Designing a nanobody against a putative pterin-4-alpha-carbinolamine dehydratase

A phenylalanine projects from a helix at the centre of this site on the target, a putative pterin-4-alpha-carbinolamine dehydratase from Flavobacteriaceae. Every structure and binding outcome described here is computed, and none is measured.

Target sequence: MEKLTPSSIQERIQKLPGWTYNGNAIETQLKFKDFKEAFSVMTRIAFECEALNHHPDWKNVYNQLHIALNTHDVQGITDKDFALAHKIQDILSD

Starting nanobody: QWQLVESGGGLVQAGGSLRLSCTASGFTFTRYVFAWYRQTAGNEREWVAFIFSNGKIYYAKSVKGRFTISRDNAKNTVYLQMNSLKPEDTAVYYCATIRWYPGTLGYSVYWGQGTPVTVSS

Folding the sequences together gives this model.
């Protein structure tokens, strides 16, 4: 599992509306109708994390959810970070 | 002692139907979310469907309109009705649930043993 270059990250993040690269992680800030909707999405994300064996740094306050993805082992961004981000976007588009 | 036991897998011709069952024990069935996942050799497990305790349901795009998830609270059982099966649906199907721990964002996902489904052309 290899660390992606900044140019590769910039190219790939263009396919993820609402996500940005902050130099350390790819991240998104989400707002839901209420806590029930936020928790429902978190639950769906948690199953995907276990299936992929890759977990976010995330924070939930009521109807808001911040998600940050990186791969600590390589101190950078990898294919797994983007794979999980795309699964999250699939969940959100339902 | 949380247990999930899948059944109902088998061999079926394309266009056919199968109904998978997942029987839960060791916890209060009605309070938990259930999911179906599937896995082909050499690949990650792929999400198929969710059913939430309040009855809300979600499907993967690849199965929408062909598969139906349901739950029977009296039998502690989750079902996956699979219609119009395609060779691409060939996989081991897993039932899963999630337990959230109070006071943290900690959780555990519990998987069944899996039930194999083969769809021949």
């Amino acid at each position: 599992m290899e660390k992606l270059t900044p140019s590769s990250i910039q190219e790939r993040i263009q396919k993820l509306p609402g996500w940005t690269y902050n130099g350390n992680a790819i991240e998104t800030q989400l707002k839901f109708k209420d806590f029930k909707e936020a928790f429902s999405v978190m639950t769906r994300i948690a199953f995907e994390c276990e299936a992929l064996n890759h977990h976010p740094d995330w924070k939930n306050v009521y109807n808001q959810l911040h998600i940050a993805l990186n791969t600590h082992d390589v101190q950078g961004i990898t294919d797994k970070d983007f794979a999980l981000a795309h699964k999250i976007q699939d969940i959100l588009s339902d | 002692q949380w247990q999930l036991v899948e059944s109902g897998g088998g061999l079926v011709q394309a266009g056919g139907s199968l109904r998978l069952s997942c029987t839960a024990s060791g916890f209060t069935f009605t309070r938990y979310v259930f999911a179906w996942y599937r896995q082909t050799a050499g690949n990650e497990r792929e999400w198929v469907a969710f059913i939430f305790s309040n009855g809300k349901i979600y499907y993967a795009k690849s199965v929408k309109g062909r598969f139906t998830i349901s739950r029977d609270n009296a039998k502690n059982t989750v079902y996956l009705q699979m219609n119009s099966l395609k060779p691409e649906d060939t996989a081991v199907y897993y039932c899963a649930t999630i337990r959230w721990y109070p006071g943290t964002l900690g959780y555990s996902v519990y998987w069944g043993q899996g039930t194999p489904v083969t769809v021949s052309s």

That phenylalanine is target F47, initially surrounded by binder A35, Y37, F50, A96, I98 and V109. Numbering runs sequentially along each chain, without an antibody scheme. All mutations are in the binder. Each mutant is made from the running best, at first the starting nanobody, and its mutations carry forward only where stated.

1. In the CDR3 loop, W100 rests against target F39, M42, A46 and W58, and L105 against target M42 and W58. Do W100R and L105N leave the target bound more firmly? Result: No, less firmly, according to the prediction. The mutant has no reliable placement, probably because charged and polar side chains suit this hydrophobic patch poorly.

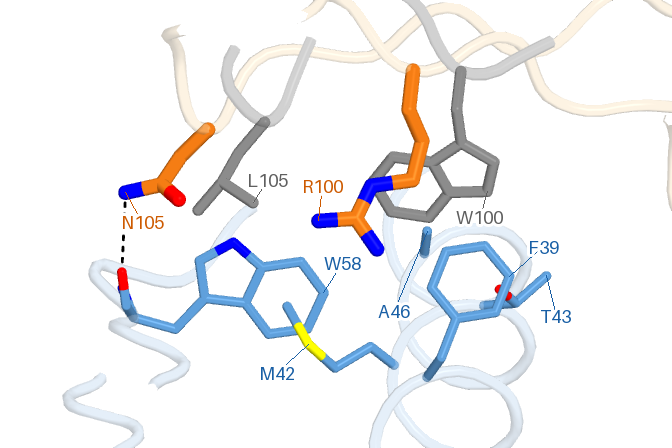
W100R and L105N near target F39, M42, T43, A46 and W58, with old side chains gray, new ones orange and target residues blue. In every panel, a dashed line is a polar contact in that particular model; the text goes by what most predictions agree on, which may be fewer bonds.

2. Binder Y58 lies against target R44, while T97 only grazes target F47. Would Y58V with T97S hurt how the binder sticks? Result: No, no real effect is predicted. V58 just brushes target R44 and D94, and S97 stays marginal. Binder W47 takes over from F52 in packing against target R44, which may compensate for the lost ring.

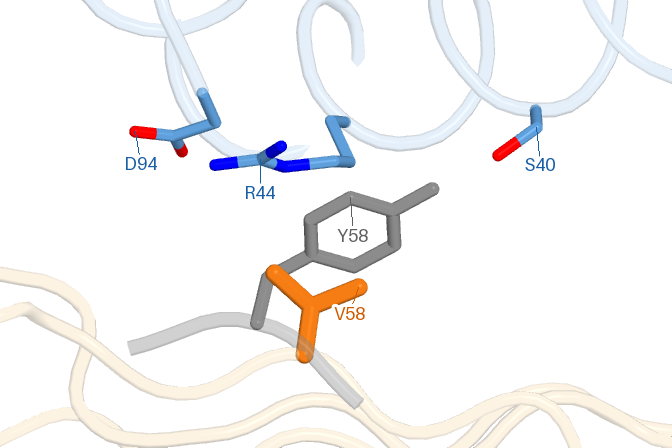
Y58V beside target S40, R44 and D94.

3. In CDR2, F52 covers target S40, T43 and R44. True or false: F52I changes binding very little? Result: False; predicted binding deteriorates. No clear binding arrangement emerges. A flat ring may cover this stretch of helix better than a smaller, branched side chain.

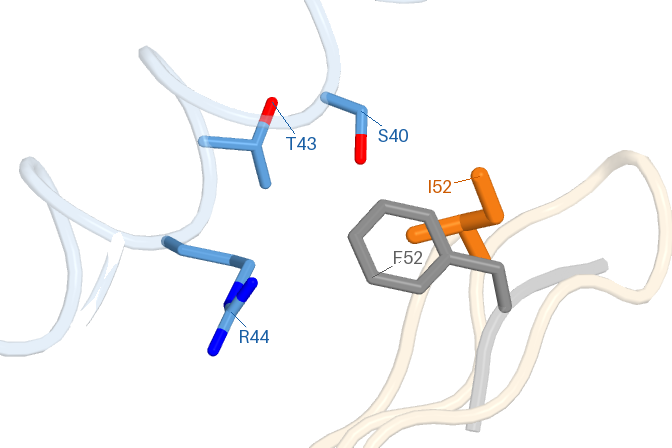
F52I beside target S40, T43 and R44.

4. Also in CDR2, F50 sits against target R44 and F47. Does F50Y hold the target more firmly than the running best does? Result: Yes, far more firmly in the model, and F50Y carries forward. Y50 keeps both contacts and adds a hydrogen bond to target E48, while binder W100 gains contact with target T43. The hydroxyl probably helps by reaching a carboxylate without sacrificing the ring's packing.

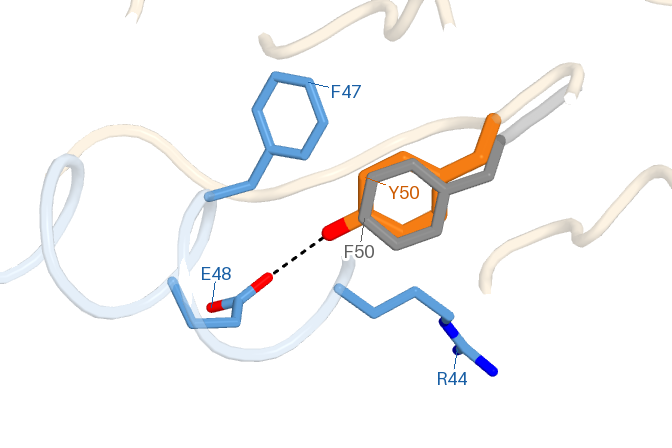
F50Y beside target R44, F47 and E48.

5. Binder Y58 leans on target R44, and I98 on target F47. Would Y58H with I98A hurt binding? Result: Yes, it is predicted to hurt badly. H58 keeps its packing and forms hydrogen bonds to target R44 and D94, and A98 still meets target F47. Lost hydrophobic bulk at position 98 may outweigh the new bonds, though neither mutation is tested alone.

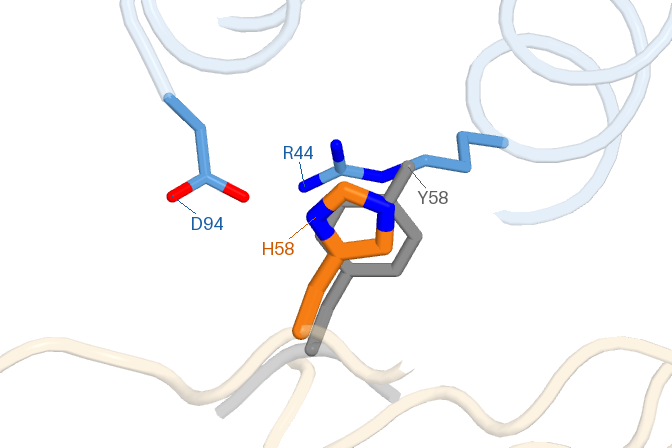
Y58H beside target R44 and D94.

6. Binder F52 contacts target S40, T43 and R44, and V109 contacts target F47 and E50. True or false: F52I with V109E makes little difference? Result: False; modelled binding deteriorates sharply. The binder cannot be placed with confidence. F52I is already unfavorable alone, and a carboxylate near target E50 may add repulsion.

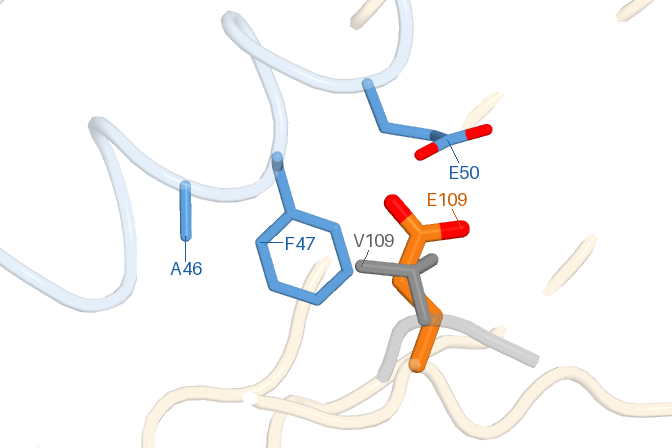
V109E beside target A46, F47 and E50.

7. In CDR3, T97 skims target F47 and I98 presses against it. Do T97W and I98V give a firmer grip? Result: No, the expected grip is much weaker. No dependable complex emerges. A bulky tryptophan might disturb the base of the loop, or the shorter valine might cover the target ring less fully.

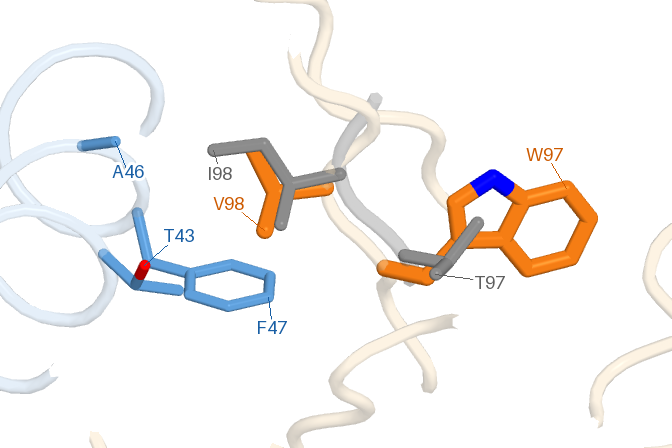
I98V and T97W near target T43, A46 and F47.

8. Binder Y50 touches target R44 and F47 and hydrogen bonds to target E48, while A96 touches target F47. Would Y50H with A96H weaken the attachment? Result: Yes, a large loss is predicted. Both histidines keep the packing contacts, but the bond to target E48 disappears and binder V109 leaves target F47. Binder Y107 gains a hydrogen bond to target E50, apparently too little to offset these losses and the polar rings beside the phenylalanine.

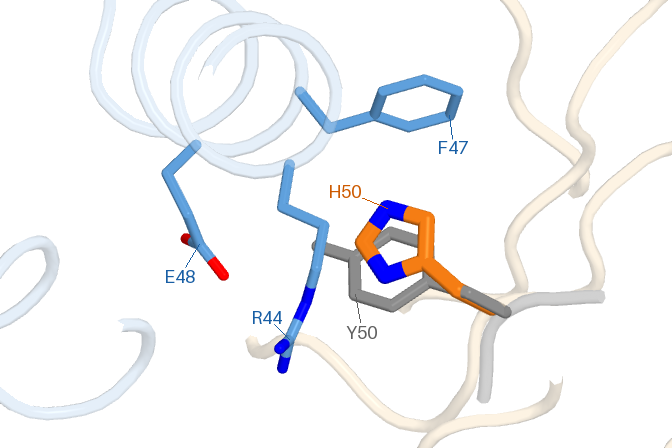
Y50H beside target R44, F47 and E48.

9. In CDR1, F29 has no lasting target contact, whereas Y50 engages target R44, F47 and E48. True or false: F29S with Y50W changes binding very little? Result: False; predicted binding improves, and both mutations carry forward. W50 gives up the hydrogen bond but spreads across target R44, F47, E48 and I91, and binder Y58 gains packing against target D94. The broader ring is a plausible cause, although F29S may contribute.

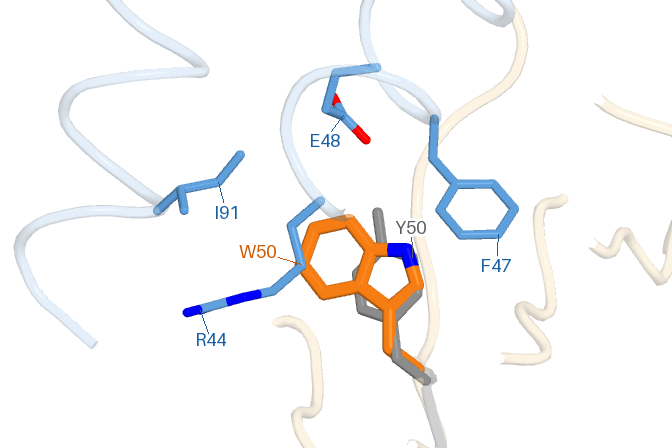
Y50W beside target R44, F47, E48 and I91.

10. Binder A96 adjoins target F47, and Y107 lies along target A46 and E50. Is the target held more firmly after A96F and Y107N? Result: No, far less firmly, by the computation. The binding position becomes uncertain. Phenylalanine may crowd a tight space, while asparagine removes a broad aromatic surface.

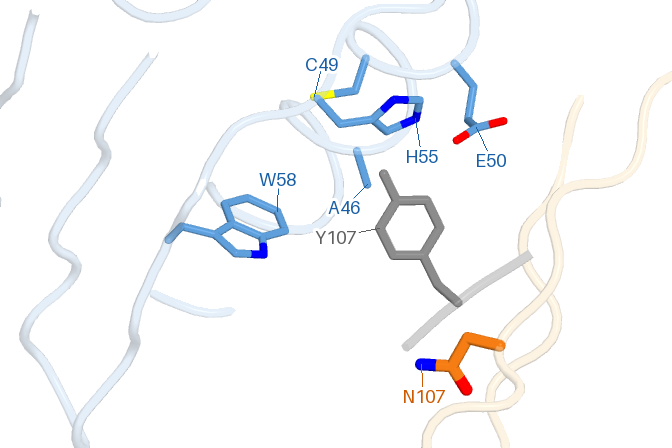
Y107N, laid onto the earlier design's pose, near target A46, C49, E50, H55 and W58.

11. Binder W50 spans target R44, F47, E48 and I91, and N54 just reaches target K36. Would W50F with N54S hurt how the binder sticks? Result: Yes, it is expected to hurt greatly. F50 retains only target R44 and F47, and S54 makes no consistent contact. The smaller ring's shorter reach seems the likelier cause.

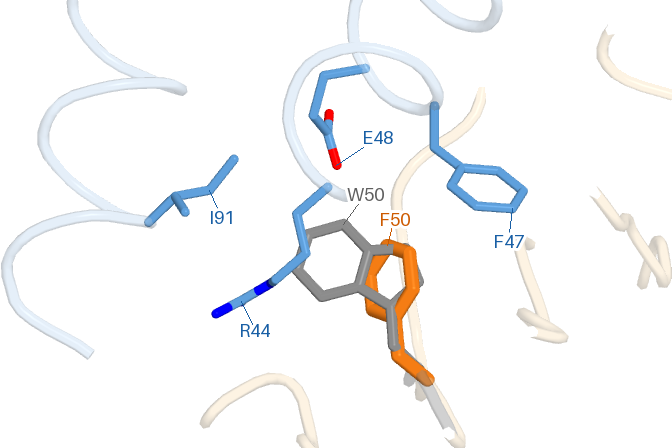
W50F beside target R44, F47, E48 and I91.

12. Binder I98 sits against target F47. True or false: I98R leaves binding much as it is in the running best? Result: False; computed binding deteriorates severely. The model finds no convincing fit, probably because a long, charged side chain is hard to bury in the nonpolar pocket around that ring.

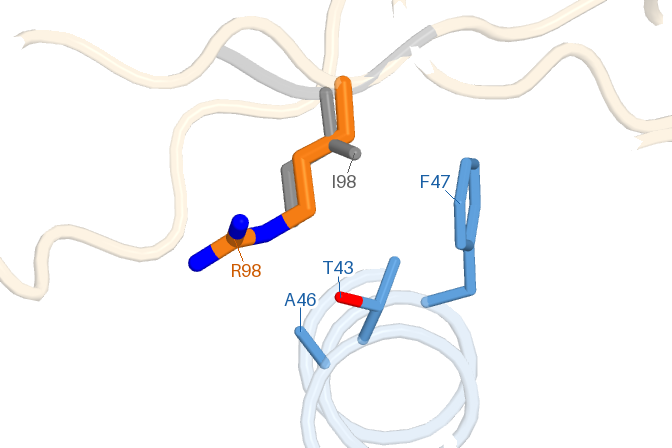
I98R beside target T43, A46 and F47.

13. Neither F34 in CDR1 nor R99 in CDR3 touches the target consistently. Do F34Y and R99T leave it bound more firmly? Result: Yes, more firmly in the prediction, and both carry forward. The new residues also lack stable target contacts, but binder Y32 now meets target F39 and T43, and binder I98 reaches target T43. Meanwhile binder V33 loses target T43, and binder W111 loses target A51. The loops may settle differently, but the contacts do not show which mutation matters or why.

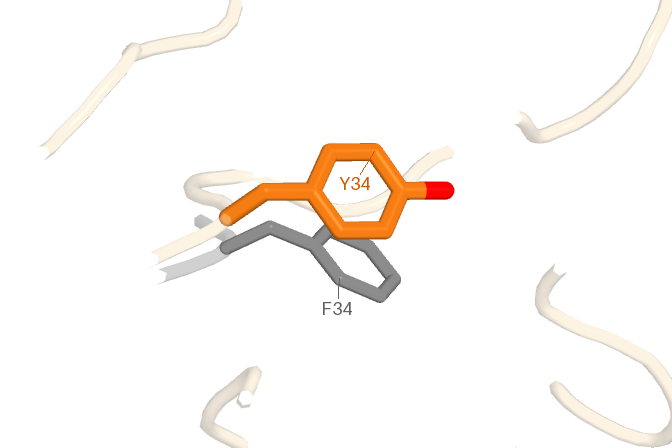
F34Y, with no target residue close enough to be drawn.

14. The methyl group of binder A96 meets target F47. Would A96V hurt binding? Result: Yes, it is predicted to hurt. V96 keeps that contact and binder W111 regains target A51, but binder I98 loses target T43, and binder Y107 loses the hydrogen bond it makes to target E50 in the running best. Even modest extra bulk may nudge CDR3 out of position.

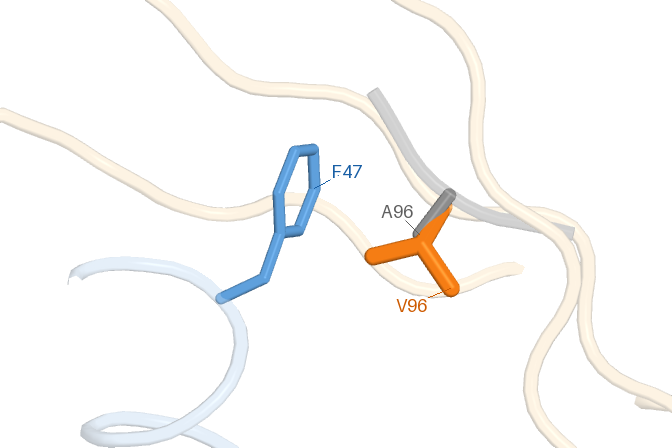
A96V beside target F47.

15. Binder W50 covers target R44, F47, E48 and I91, while Y107 rests on target A46 and E50, hydrogen bonding to the latter. True or false: W50F with Y107I has little effect? Result: False; predicted binding falls steeply. No trustworthy placement remains. Both mutations reduce aromatic surface, and isoleucine cannot supply the side-chain hydrogen bond, so either could be responsible.

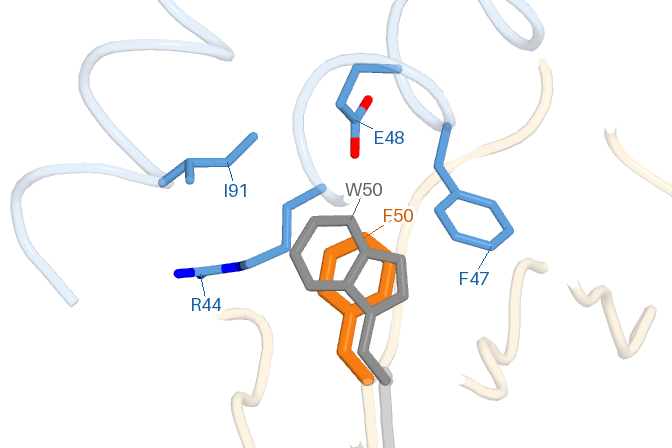
W50F near target R44, F47, E48 and I91.

16. Binder L105 lies against target M42 and W58, and W50 against target R44, F47, E48 and I91. Do W50F and L105G tighten the hold? Result: No, the modelled hold is far weaker. F50 misses target E48 and I91, G105 has no lasting contact, and binder Y107 loses its bond to target E50. Thinner packing in two separate places probably explains the loss, and glycine may also loosen the loop.

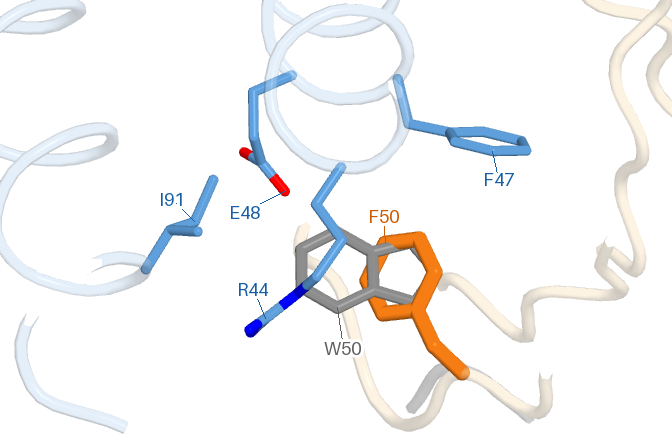
W50F with target R44, F47, E48 and I91.

17. Binder Y107 lays its ring along target A46 and E50 and hydrogen bonds to that glutamate. Would Y107N alone hurt the attachment? Result: Yes, the predicted harm is large. The binder has no well-defined position on the target. Asparagine can form hydrogen bonds too, so tyrosine's reach and ring surface are probably what it fails to replace.

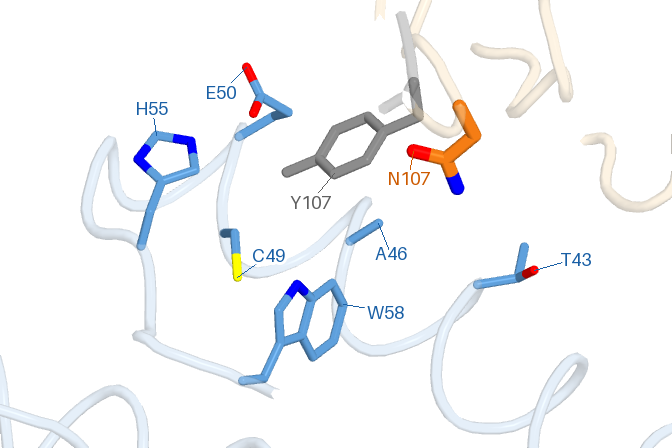
Y107N, laid onto the earlier design's pose, near target T43, A46, C49, E50, H55 and W58.

18. Binder V33 now touches target F47, and F52 covers target S40, T43 and R44. True or false: V33A with F52D changes binding very little? Result: False; expected binding deteriorates greatly. A33 still meets target F47, but D52 engages only target S40, through packing and a hydrogen bond. Binder Y32 loses target T43 and binder Y107 loses its bond to target E50, although Y107 gains target W58 and binder W111 gains target A51. Losing the ring probably contributes, as mutant 3 suggests.

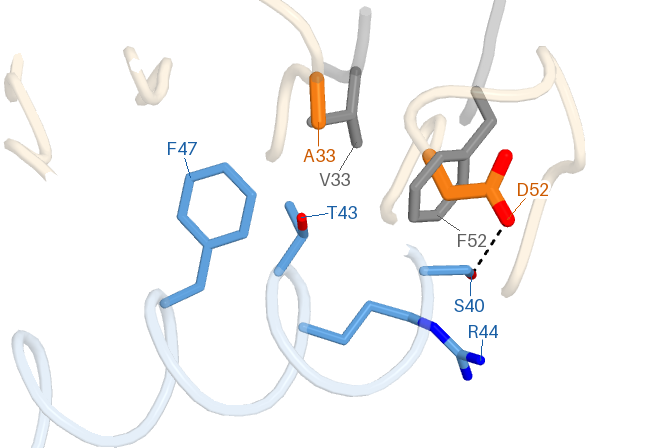
F52D and V33A near target S40, T43, R44 and F47.

19. Binder Y32 rests against target F39 and T43, and A96 against target F47. Do Y32S and A96V leave the target bound more firmly? Result: No, much less firmly in the prediction. The complex cannot be modelled reliably. A96V alone does less harm, which suggests that removing the tyrosine ring adds a cost of its own.

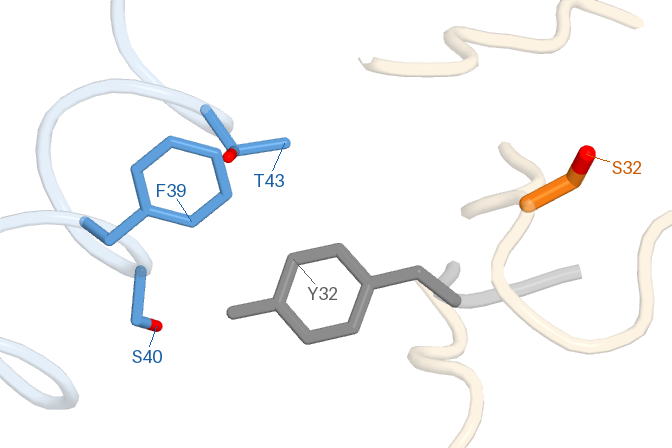
Y32S beside target F39, S40 and T43.

The overall best is mutant 13, which differs from the start by F29S, F34Y, F50W and R99T. Its interface is confidently modelled, and it is predicted to bind far better than the starting nanobody.

Final sequence: QWQLVESGGGLVQAGGSLRLSCTASGFTSTRYVYAWYRQTAGNEREWVAWIFSNGKIYYAKSVKGRFTISRDNAKNTVYLQMNSLKPEDTAVYYCATITWYPGTLGYSVYWGQGTPVTVSS

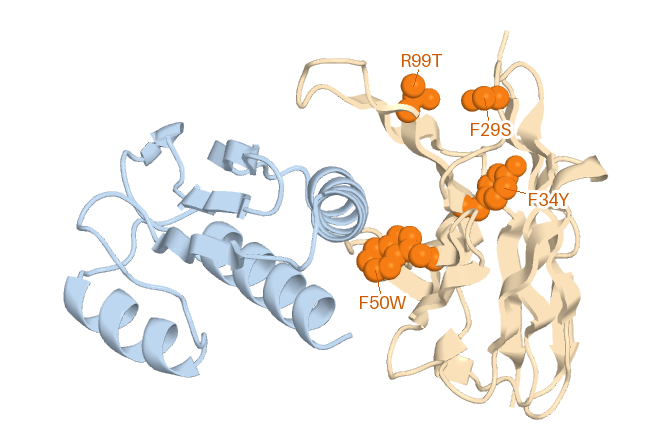
The whole final complex, with the target pale blue, the binder pale orange and side chains that differ from the start as orange spheres.

The predictions favor a close-fitting, largely nonpolar pocket around target F47, built from binder V33, A35, Y37, W50, A96, I98 and V109, with Y37 also hydrogen bonding to target E48. Position 96 does best small, and position 98 with isoleucine. Position 50 favors an aromatic side chain that also reaches target E48: tyrosine through its hydroxyl or, in the best design, tryptophan through packing that extends to target I91.

Around that pocket, the predictions favor rings: binder F52 over target S40, T43 and R44, binder Y107 along target A46 and E50, and probably binder Y32 against target F39 and T43. Binder W100 and L105, tested only together, supply hydrophobic cover for target M42 and W58. Binder position 58 appears more tolerant, and mutations away from the contacts can help.

The changes to avoid, on these predictions, are adding charge beside target F47, enlarging binder position 96, and trading broad packing for short polar side chains, even ones that gain a hydrogen bond.